# Substitutions at the interface of a nanobody and an Xre family protein

The target is an Xre family helix-turn-helix domain protein.

Target sequence: MPVKREWLKNLRMEKGYSHQEIADKLNIARTTWIGYENGYRTPRGKTAIRIANLLDFPVELFFYTDVRDSQIKRDVL

Starting nanobody, numbered sequentially along the chain: QVQLVESGGGLVQAGGSLRLSCTASGRTSSLKSMAWFRQAPGKERDRVSAITLSPGITWYHDSVKGRFTISRDNAKNTVYLQMNSLKPEDTAVYYCAASRNYFPSGGDNSAYWGQGTQVTVSS

A model of the two together, with the target as the first chain:
């Protein structure tokens, strides 16, 4: 099951973009962007790099995080 | 319920080096990333560098690339920032952040913050 990319949502909000605004800057559909944030879509290499440069993060986060994240999210607290 | 303790700040001449340390304690098993931020007087707090705790993906702000290196020791719950070729513009309070997300941000409600350590670079 895909895990939401809360880190991506936080970075978008840090820059002050709505879903529509960031989709417009990337020339993609708003629903495609929402899919990136919700973990149902992963951008292709060129688009991933454009997002990473726009939001100032390492592009590798798209590709190396999901399997361990589901186990780590079950905090004992 | 995570505490962060920074160390290693100080006064150094331009061109010099410092090494910052940040140790996390408490309920650290949920942490996924750590970062260094800095804030100079009258400026907003900016992210300097970040690292995922597994597998160790790093990020650097352009102003520090090639001069600063972030690293981690997961057994000690500690991250380091090696700062070389320091410039007066690097003068700031440096804050450690830790997050349950893969990349710490200033508005991240799941982030923990240290008290900060002063770095002063004289010309």
């Amino acid at each position: 099951m895909p895990v939401k990319r809360e880190w991506l949502k936080n970075l978008r909000m840090e820059k002050g973009y709505s879903h529509q605004e960031i989709a417009d800057k990337l020339n993609i559909a708003r629903t495609t962007w929402i899919g990136y944030e919700n973990g149902y879509r992963t951008p292709r290499g060129k688009t991933a790099i454009r997002i990473a440069n726009l939001l100032d993060f390492p592009v590798e986060l798209f590709f190396y995080t999901d399997v361990r994240d589901s186990q780590i999210k079950r905090d004992v607290l | 319920q995570v505490q962060l303790v920074e160390s290693g700040g100080g006064l150094v001449q331009a061109g010099g080096s410092l090494r910052l340390s940040c140790t996390a304690s408490g309920r650290t098993s949920s942490l996924k990333s750590m970062a260094w931020f800095r804030q100079a007087p009258g400026k907003e707090r900016d992210r300097v560098s970040a690292i995922t705790l597994s597998p160790g993906i790093t990020w650097y702000h352009d102003s520090v690339k090639g001069r600063f290196t972030i690293s981690r020791d997961n057994a000690k719950n500690t991250v380091y920032l090696q700062m070389n070729s320091l410039k007066p513009e690097d003068t700031a309070v440096y804050y450690c952040a830790a997050s349950r997300n893969y990349f710490p941000s200033g508005g991240d409600n799941s982030a923990y913050w240290g008290q900060g350590t002063q770095v002063t670079v004289s010309s």

All structures and binding effects described here are computed predictions, not measurements.

## CDR2 and CDR3 against the target

The starting nanobody is the first reference for comparison. The first design gives it Ile57→Phe in CDR2 and Arg100→Tyr in CDR3. Ile57 rests against target Pro58, Glu60 and Tyr64, while Arg100 has no lasting contact. The pair is predicted to destabilize the complex strongly. Phe57 loses target Pro58, and Tyr100 finds no partner. The ring may fit less well than the branched isoleucine, although neither substitution is tested alone.

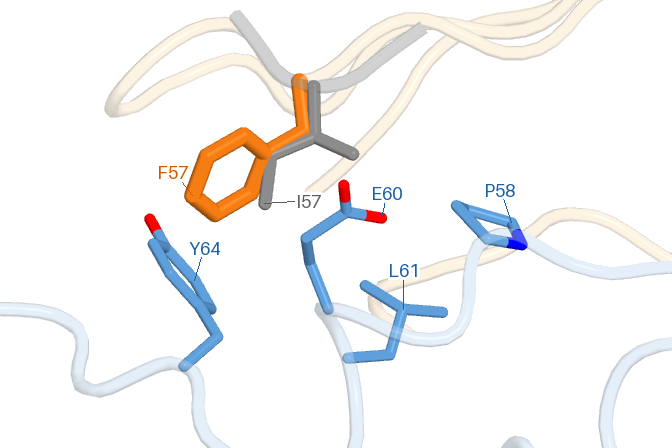
Ile57→Phe, with the old side chain in gray, the new one in orange, and target Pro58, Glu60, Leu61 and Tyr64 in blue. Dashes in these pictures mark polar contacts in a single prediction; the text counts only contacts that most of the models share.

The next design combines Trp59→Arg and Tyr102→Leu. Trp59 lies over target Asp56, Phe57 and Pro58 and hydrogen-bonds to the Asp56 backbone; Tyr102 leans on target Trp7. The predicted effect is strongly negative. The nanobody can no longer be placed reliably on the target, plausibly because removing both aromatic rings takes away much of its nonpolar contact surface.

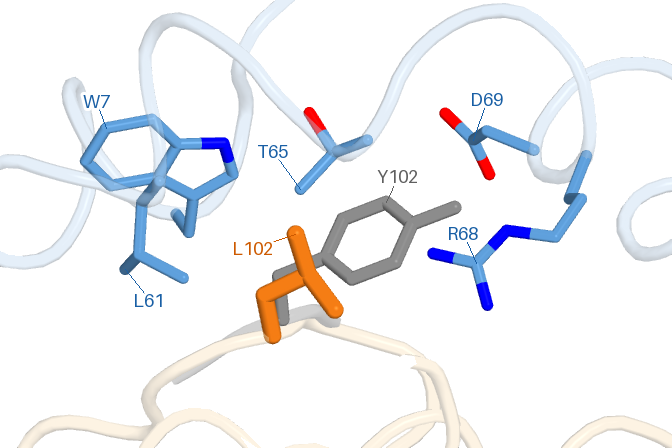
Tyr102→Leu, with the variant laid onto the earlier pose, near target Trp7, Leu61 and Asp69.

Ser54→Ile changes a CDR2 residue whose backbone hydrogen-bonds to target Arg68. Predicted stability stays about the same, so the reference is kept. The backbone of Ile54 bonds to target Tyr64 instead, which may amount to an even trade.

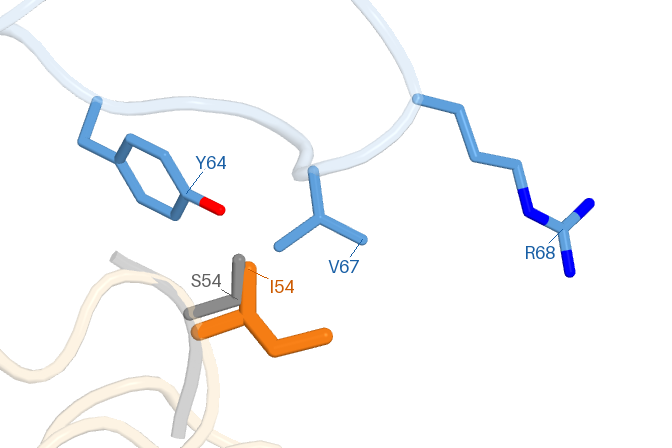
Ser54→Ile beside target Tyr64, Val67 and Arg68.

In CDR3, Phe103→Pro comes with Asn109→Gly. Phe103 sits among target Leu11, Phe57, Pro58 and Leu61, whereas Asn109 makes no steady contact. This design is predicted to destabilize the complex greatly, and no dependable binding arrangement emerges. Proline probably cannot cover the hydrophobic patch as a phenyl ring does, though glycine could also loosen the loop.

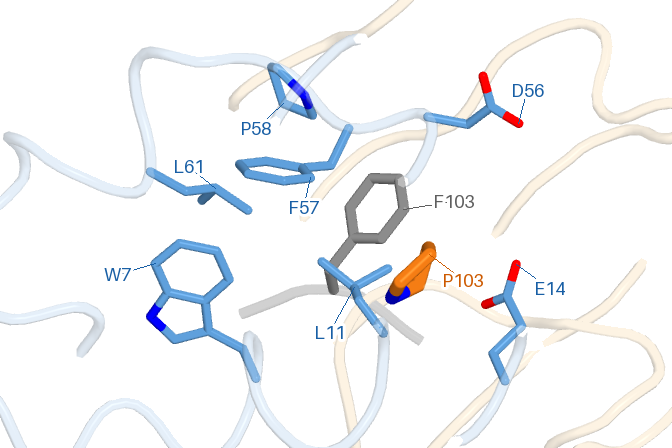
Phe103→Pro among target Leu11, Phe57, Pro58 and Leu61.

## CDR1 and the CDR3 residues near target Trp7 and Glu14

Ser29→Gly is paired with Ser105→Lys. Ser29, in CDR1, has no regular partner, and Ser105, in CDR3, only grazes target Asn10 and Glu14. The predicted effect is large and negative, leaving the nanobody's placement uncertain. A lysine near a glutamate looks attractive, but its long chain may lack room here. Extra flexibility from the glycine is another possible cause.

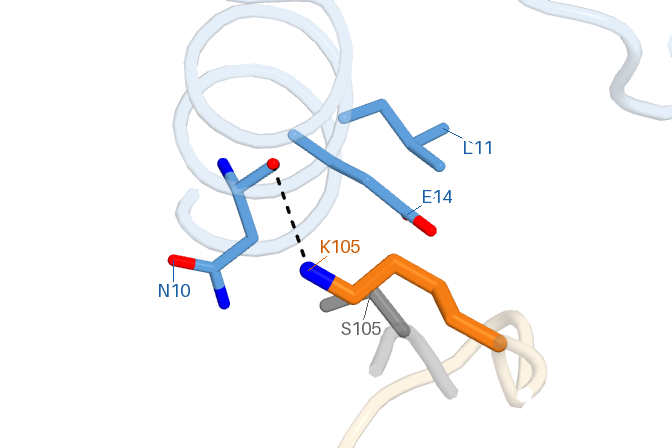
Ser105→Lys near target Asn10, Leu11 and Glu14.

Ser30→His alters another CDR1 residue with no steady target contact. The substitution is predicted to stabilize the complex, and this design becomes the reference. His30 makes no lasting contact either, but others appear: the binder's Ser29 backbone bonds to target Arg68, its Lys32 meets target Asp66, and its Thr52 hydrogen-bonds to target Tyr64. The benefit seems indirect, perhaps arising from the way the loops settle.

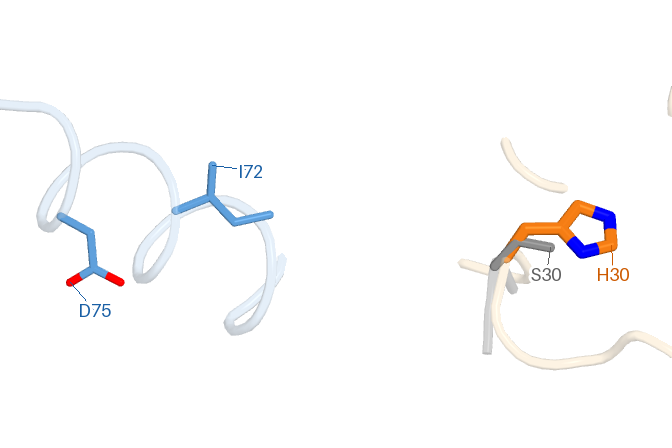
Ser30→His, shown with target Ile72 and Asp75.

With His30 carried forward, the next design adds Tyr102→Pro and Gly106→Pro. In the reference, Tyr102 touches target Trp7, Tyr64 and Asp66, and hydrogen-bonds to Asp69 and the Asp66 backbone. The Gly106 backbone bonds to target Glu14. The predicted effect is positive, and both prolines join His30 in the reference.

Pro102 stays against target Trp7 and Tyr64, and Pro106 rests on Glu14. The old residues' hydrogen bonds disappear, as do those from binder Ser29 to target Arg68 and from binder Thr52 and Pro55 to target Tyr64. The contacts alone therefore do not explain the gain. Proline restricts the backbone, so one or both substitutions may hold CDR3 closer to its bound shape.

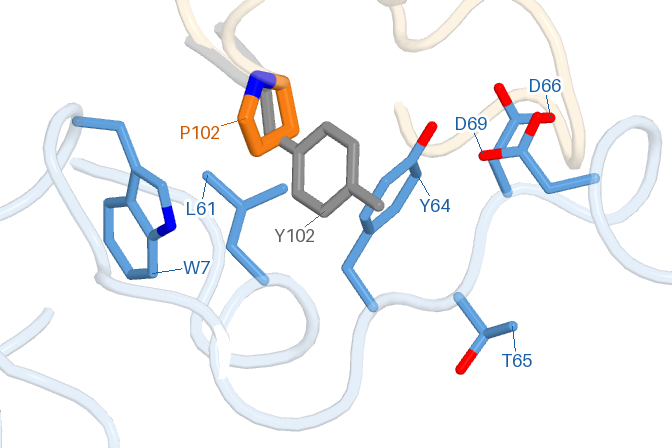
Tyr102→Pro near target Trp7, Tyr64, Asp66 and Asp69.

Ser105→Met and Pro106→Lys change neighbors that both meet target Glu14, the serine now through a hydrogen bond and the proline through its ring. Together they are predicted to destabilize the complex strongly. Met105 spreads over target Asn10, Leu11 and Glu14, while Lys106 only brushes Glu14 and forms no salt bridge. The wider contact apparently fails to make up for the lost hydrogen bond, the lost rigidity, or both.

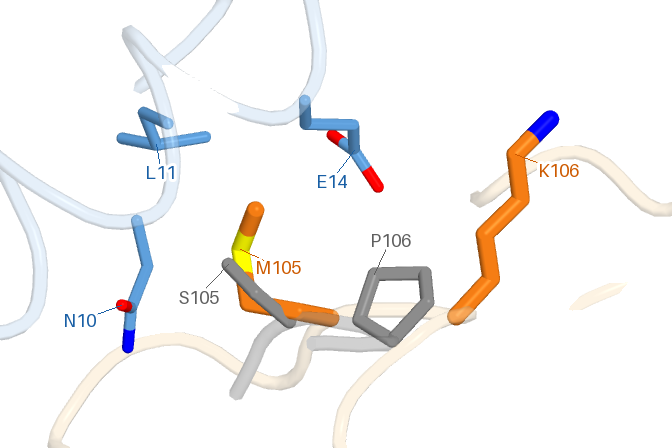
Ser105→Met and Pro106→Lys beside target Asn10, Leu11 and Glu14.

## The target's hydrophobic patch and its rim

Phe103→Leu replaces the ring that lies among target Leu11, Phe57, Pro58 and Leu61. The predicted effect is negative. Leu103 keeps both target leucines but no longer reaches Phe57 or Pro58. New contacts from binder Ile57 to target Leu61 and from binder Ser105 to target Asn10 do not compensate. This suggests that the patch needs the ring's size and shape as well as its hydrophobicity.

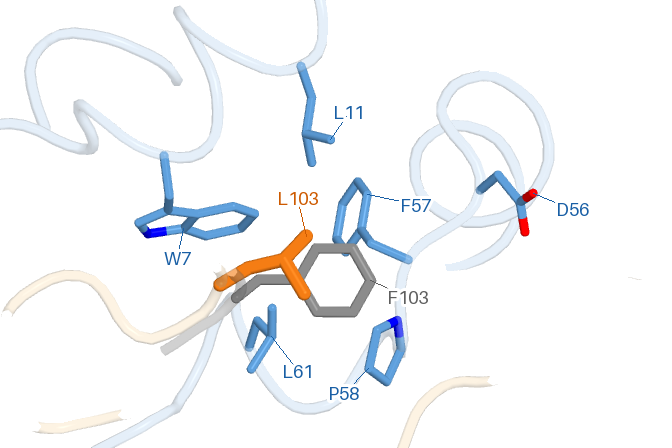
Phe103→Leu among target Leu11, Phe57, Pro58 and Leu61.

Another design joins Ile57→Arg with Asn101→Ile. Ile57 contacts target Pro58 and Glu60, and Asn101 lies against target Trp7. The complex is predicted to be much less stable. Arg57 finds no steady partner despite the nearby glutamate, and binder Trp59 loses its hydrogen bond to target Asp56. Ile101 touches target Glu6 as well as Trp7, and binder Ser105 gains target Asn10. The losses cluster in CDR2, making the arginine the likelier cause, though its effect is not isolated.

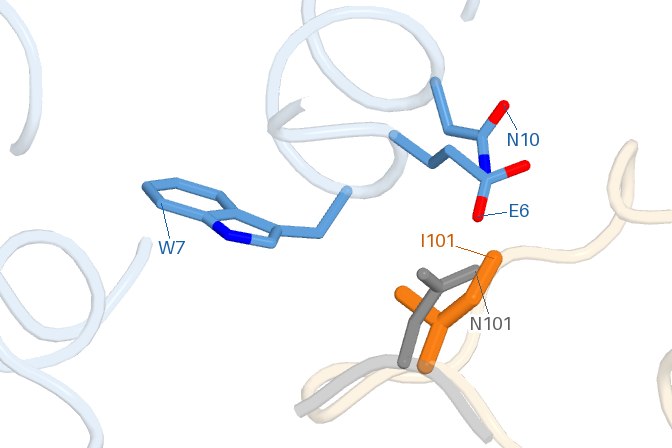
Asn101→Ile near target Glu6, Trp7 and Asn10.

Pro102→Glu puts a charge where proline touches target Trp7 and Tyr64. The predicted effect is neutral, and the reference keeps Pro102. Glu102 retains only the Trp7 contact. Since a flexible residue does about as well, rigidity at this position is unlikely to be the whole reason for the earlier gain from the two prolines.

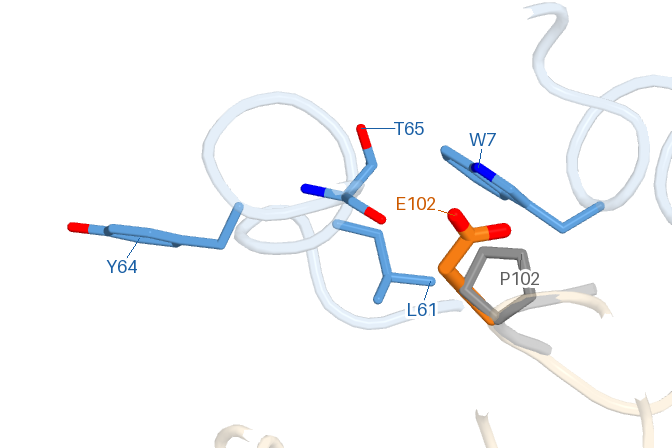
Pro102→Glu beside target Trp7, Leu61, Tyr64 and Thr65.

## Around the target's charged residues

Lys32→His is combined with Ser105→Asp. Lys32 lies along target Tyr64 and forms a salt bridge with Asp66; Ser105 hydrogen-bonds to target Glu14. This design is predicted to destabilize the complex. His32 keeps Tyr64 but loses the salt bridge. Asp105 touches target Asn10 and Glu14, bringing two negative charges together, and the salt bridge from binder Arg47 to Glu14 disappears. Binder Ile57 gains target Leu61, but poorer charge pairing at either site probably outweighs that.

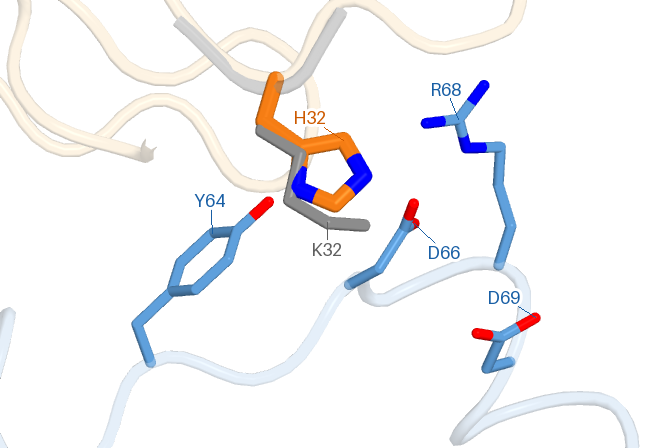
Lys32→His near target Tyr64, Asp66, Arg68 and Asp69.

Lys32→Trp changes only that lysine, the partner of target Tyr64 and Asp66. The predicted effect is negative. Trp32 lies against target Thr65 and Arg68 instead, and binder Thr52 and Pro102 lose touch with Tyr64 while binder Ile57 gains it. Both replacements for Lys32 give up the salt bridge, which suggests that a positive charge serves better here than an aromatic ring.

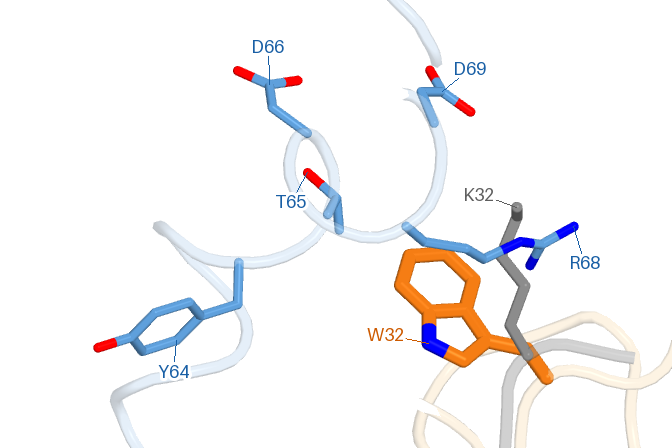
Lys32→Trp with target Tyr64, Thr65, Asp66 and Arg68.

Leu53→Ile moves a branch in a CDR2 side chain that only skims target Arg68. Predicted stability is essentially unchanged, and the substitution is not kept. Ile53 sits more fully against Arg68, but that added contact seems to be worth little.

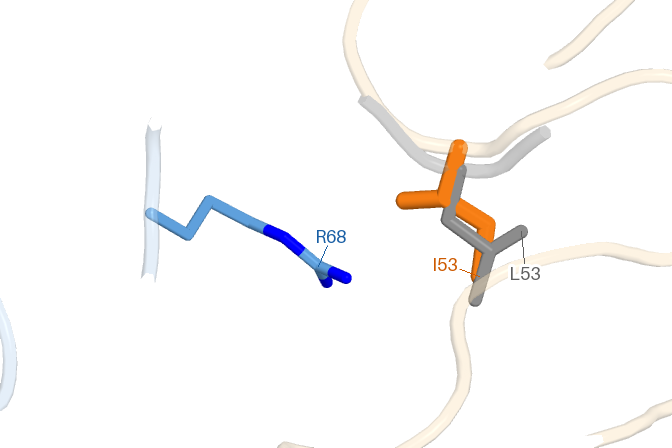
Leu53→Ile beside target Arg68.

## The target surface from Asp56 to Arg68

Pro102→Asn and Phe103→Ser make two adjacent CDR3 residues polar. Pro102 meets target Trp7 and Tyr64, and Phe103 covers the patch formed by target Leu11, Phe57, Pro58 and Leu61. The pair is predicted to destabilize the complex severely. The nanobody shifts: Asn102 hydrogen-bonds with target Ala52, Asn53 and Val59, and Ser103 hardly reaches Val59. Binder Thr52 also loses target Tyr64. Because position 102 tolerates polar glutamate, loss of the phenyl ring is the more probable cause.

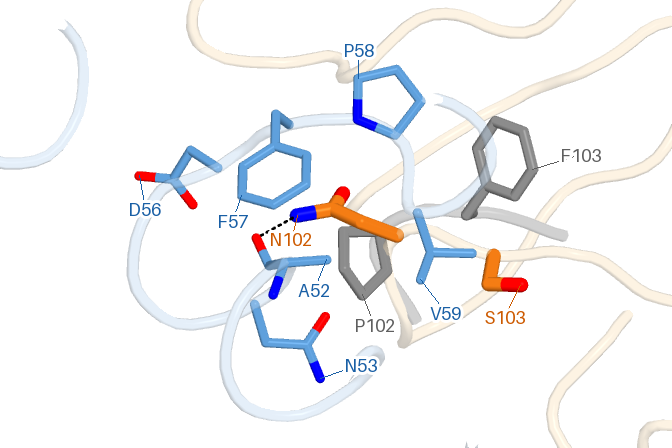
Pro102→Asn and Phe103→Ser, with the old binder laid onto the new pose, near target Ala52, Asn53, Phe57 and Val59.

Trp59→Asp comes with Pro102→Ile. Trp59 covers target Asp56, Phe57 and Pro58 and bonds to the Asp56 backbone, while Pro102 touches target Trp7 and Tyr64. The predicted effect is strongly negative, with no reliable placement of the nanobody. Aspartate would remove the broad indole surface and bring a like charge toward target Asp56. Both designs that replace Trp59 fare badly, which points to the tryptophan, although each also changes position 102.

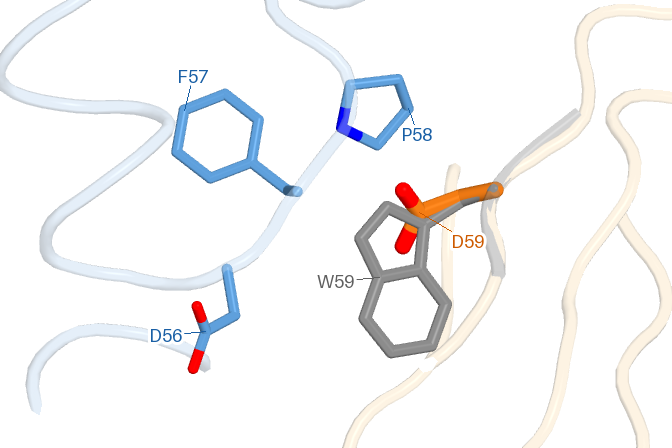
Trp59→Asp, with the variant laid onto the earlier pose, near target Asp56, Phe57 and Pro58.

Ile57→Val and Pro102→Val replace residues that touch, respectively, target Pro58 and Glu60, and target Trp7 and Tyr64. The design is predicted to leave stability about where it is, so the reference stands. Val57 contacts target Pro58 and Tyr64, and Val102 reaches target Trp7, Leu61 and Tyr64. These compact nonpolar side chains seem to preserve enough of the original fit.

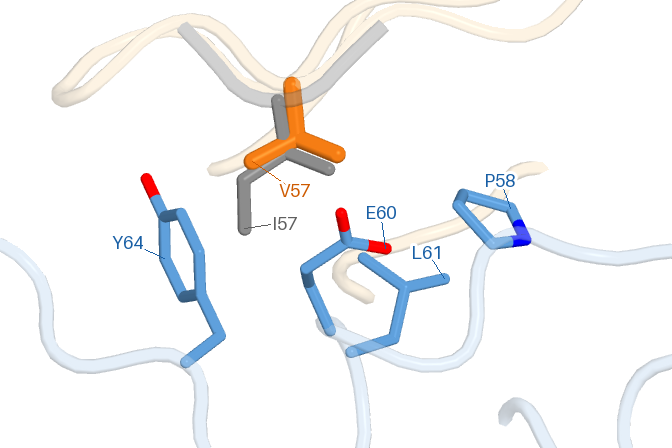
Ile57→Val beside target Pro58, Glu60, Leu61 and Tyr64.

Ser54→Ala removes the hydroxyl from a residue that rests against target Arg68 and bonds through its backbone to target Tyr64. The predicted effect is negligible, and serine stays. Ala54 makes only faint contact with the target from Tyr64 to Val67. Serine, isoleucine and alanine all seem acceptable, suggesting that little depends on this side chain.

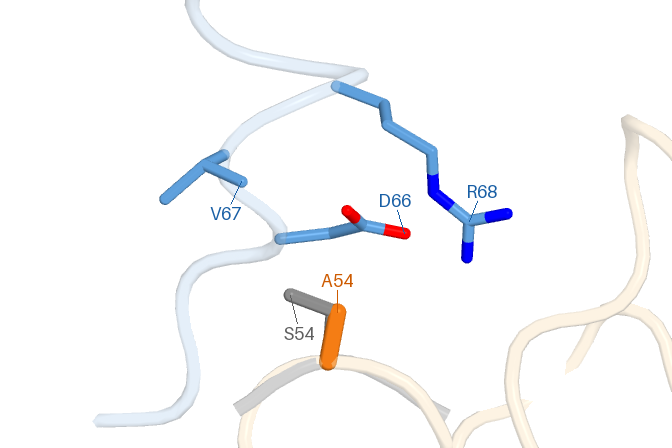
Ser54→Ala near target Asp66, Val67 and Arg68.

## The whole interface

The best design overall carries Ser30→His, Tyr102→Pro and Gly106→Pro, which together are predicted to stabilize the complex greatly relative to the start.

Final nanobody: QVQLVESGGGLVQAGGSLRLSCTASGRTSHLKSMAWFRQAPGKERDRVSAITLSPGITWYHDSVKGRFTISRDNAKNTVYLQMNSLKPEDTAVYYCAASRNPFPSPGDNSAYWGQGTQVTVSS

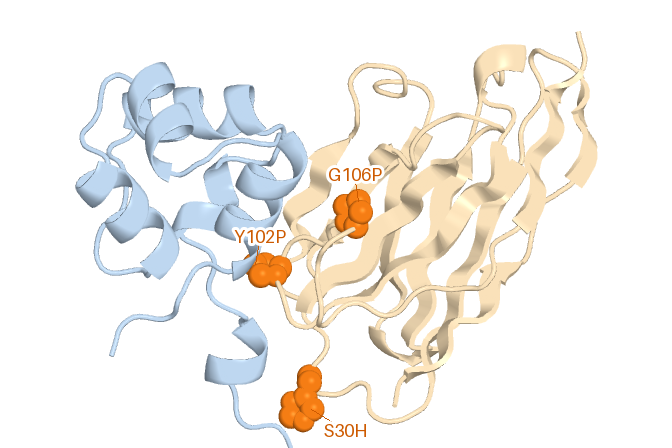
The whole final complex, with the target in pale blue, the binder in pale orange, and the side chains that differ from the start as orange spheres.

Against this target, the predictions favor a binder with two aromatic anchors: Phe103 on the patch of target Leu11, Phe57, Pro58 and Leu61, and Trp59 over target Asp56 to Pro58. Beside them, binder position 57 suits a branched aliphatic residue such as isoleucine or valine. Positive charges flank this core, with binder Lys32 paired to target Asp66 and framework Arg47 to target Glu14.

The predictions also favor a small, neutral hydrogen-bond donor at binder position 105 and proline at 106, both facing target Glu14, along with His30, which appears to help indirectly. Binder positions 53, 54 and 102 allow some variety, and every tolerated residue at 102 still touches target Trp7. The designs predicted to bind less well shrink an aromatic anchor or make it polar, replace Lys32, or include a bulky or charged residue at binder position 57 or 105, although the evidence at 57, 59, 105 and 106 comes only from paired substitutions.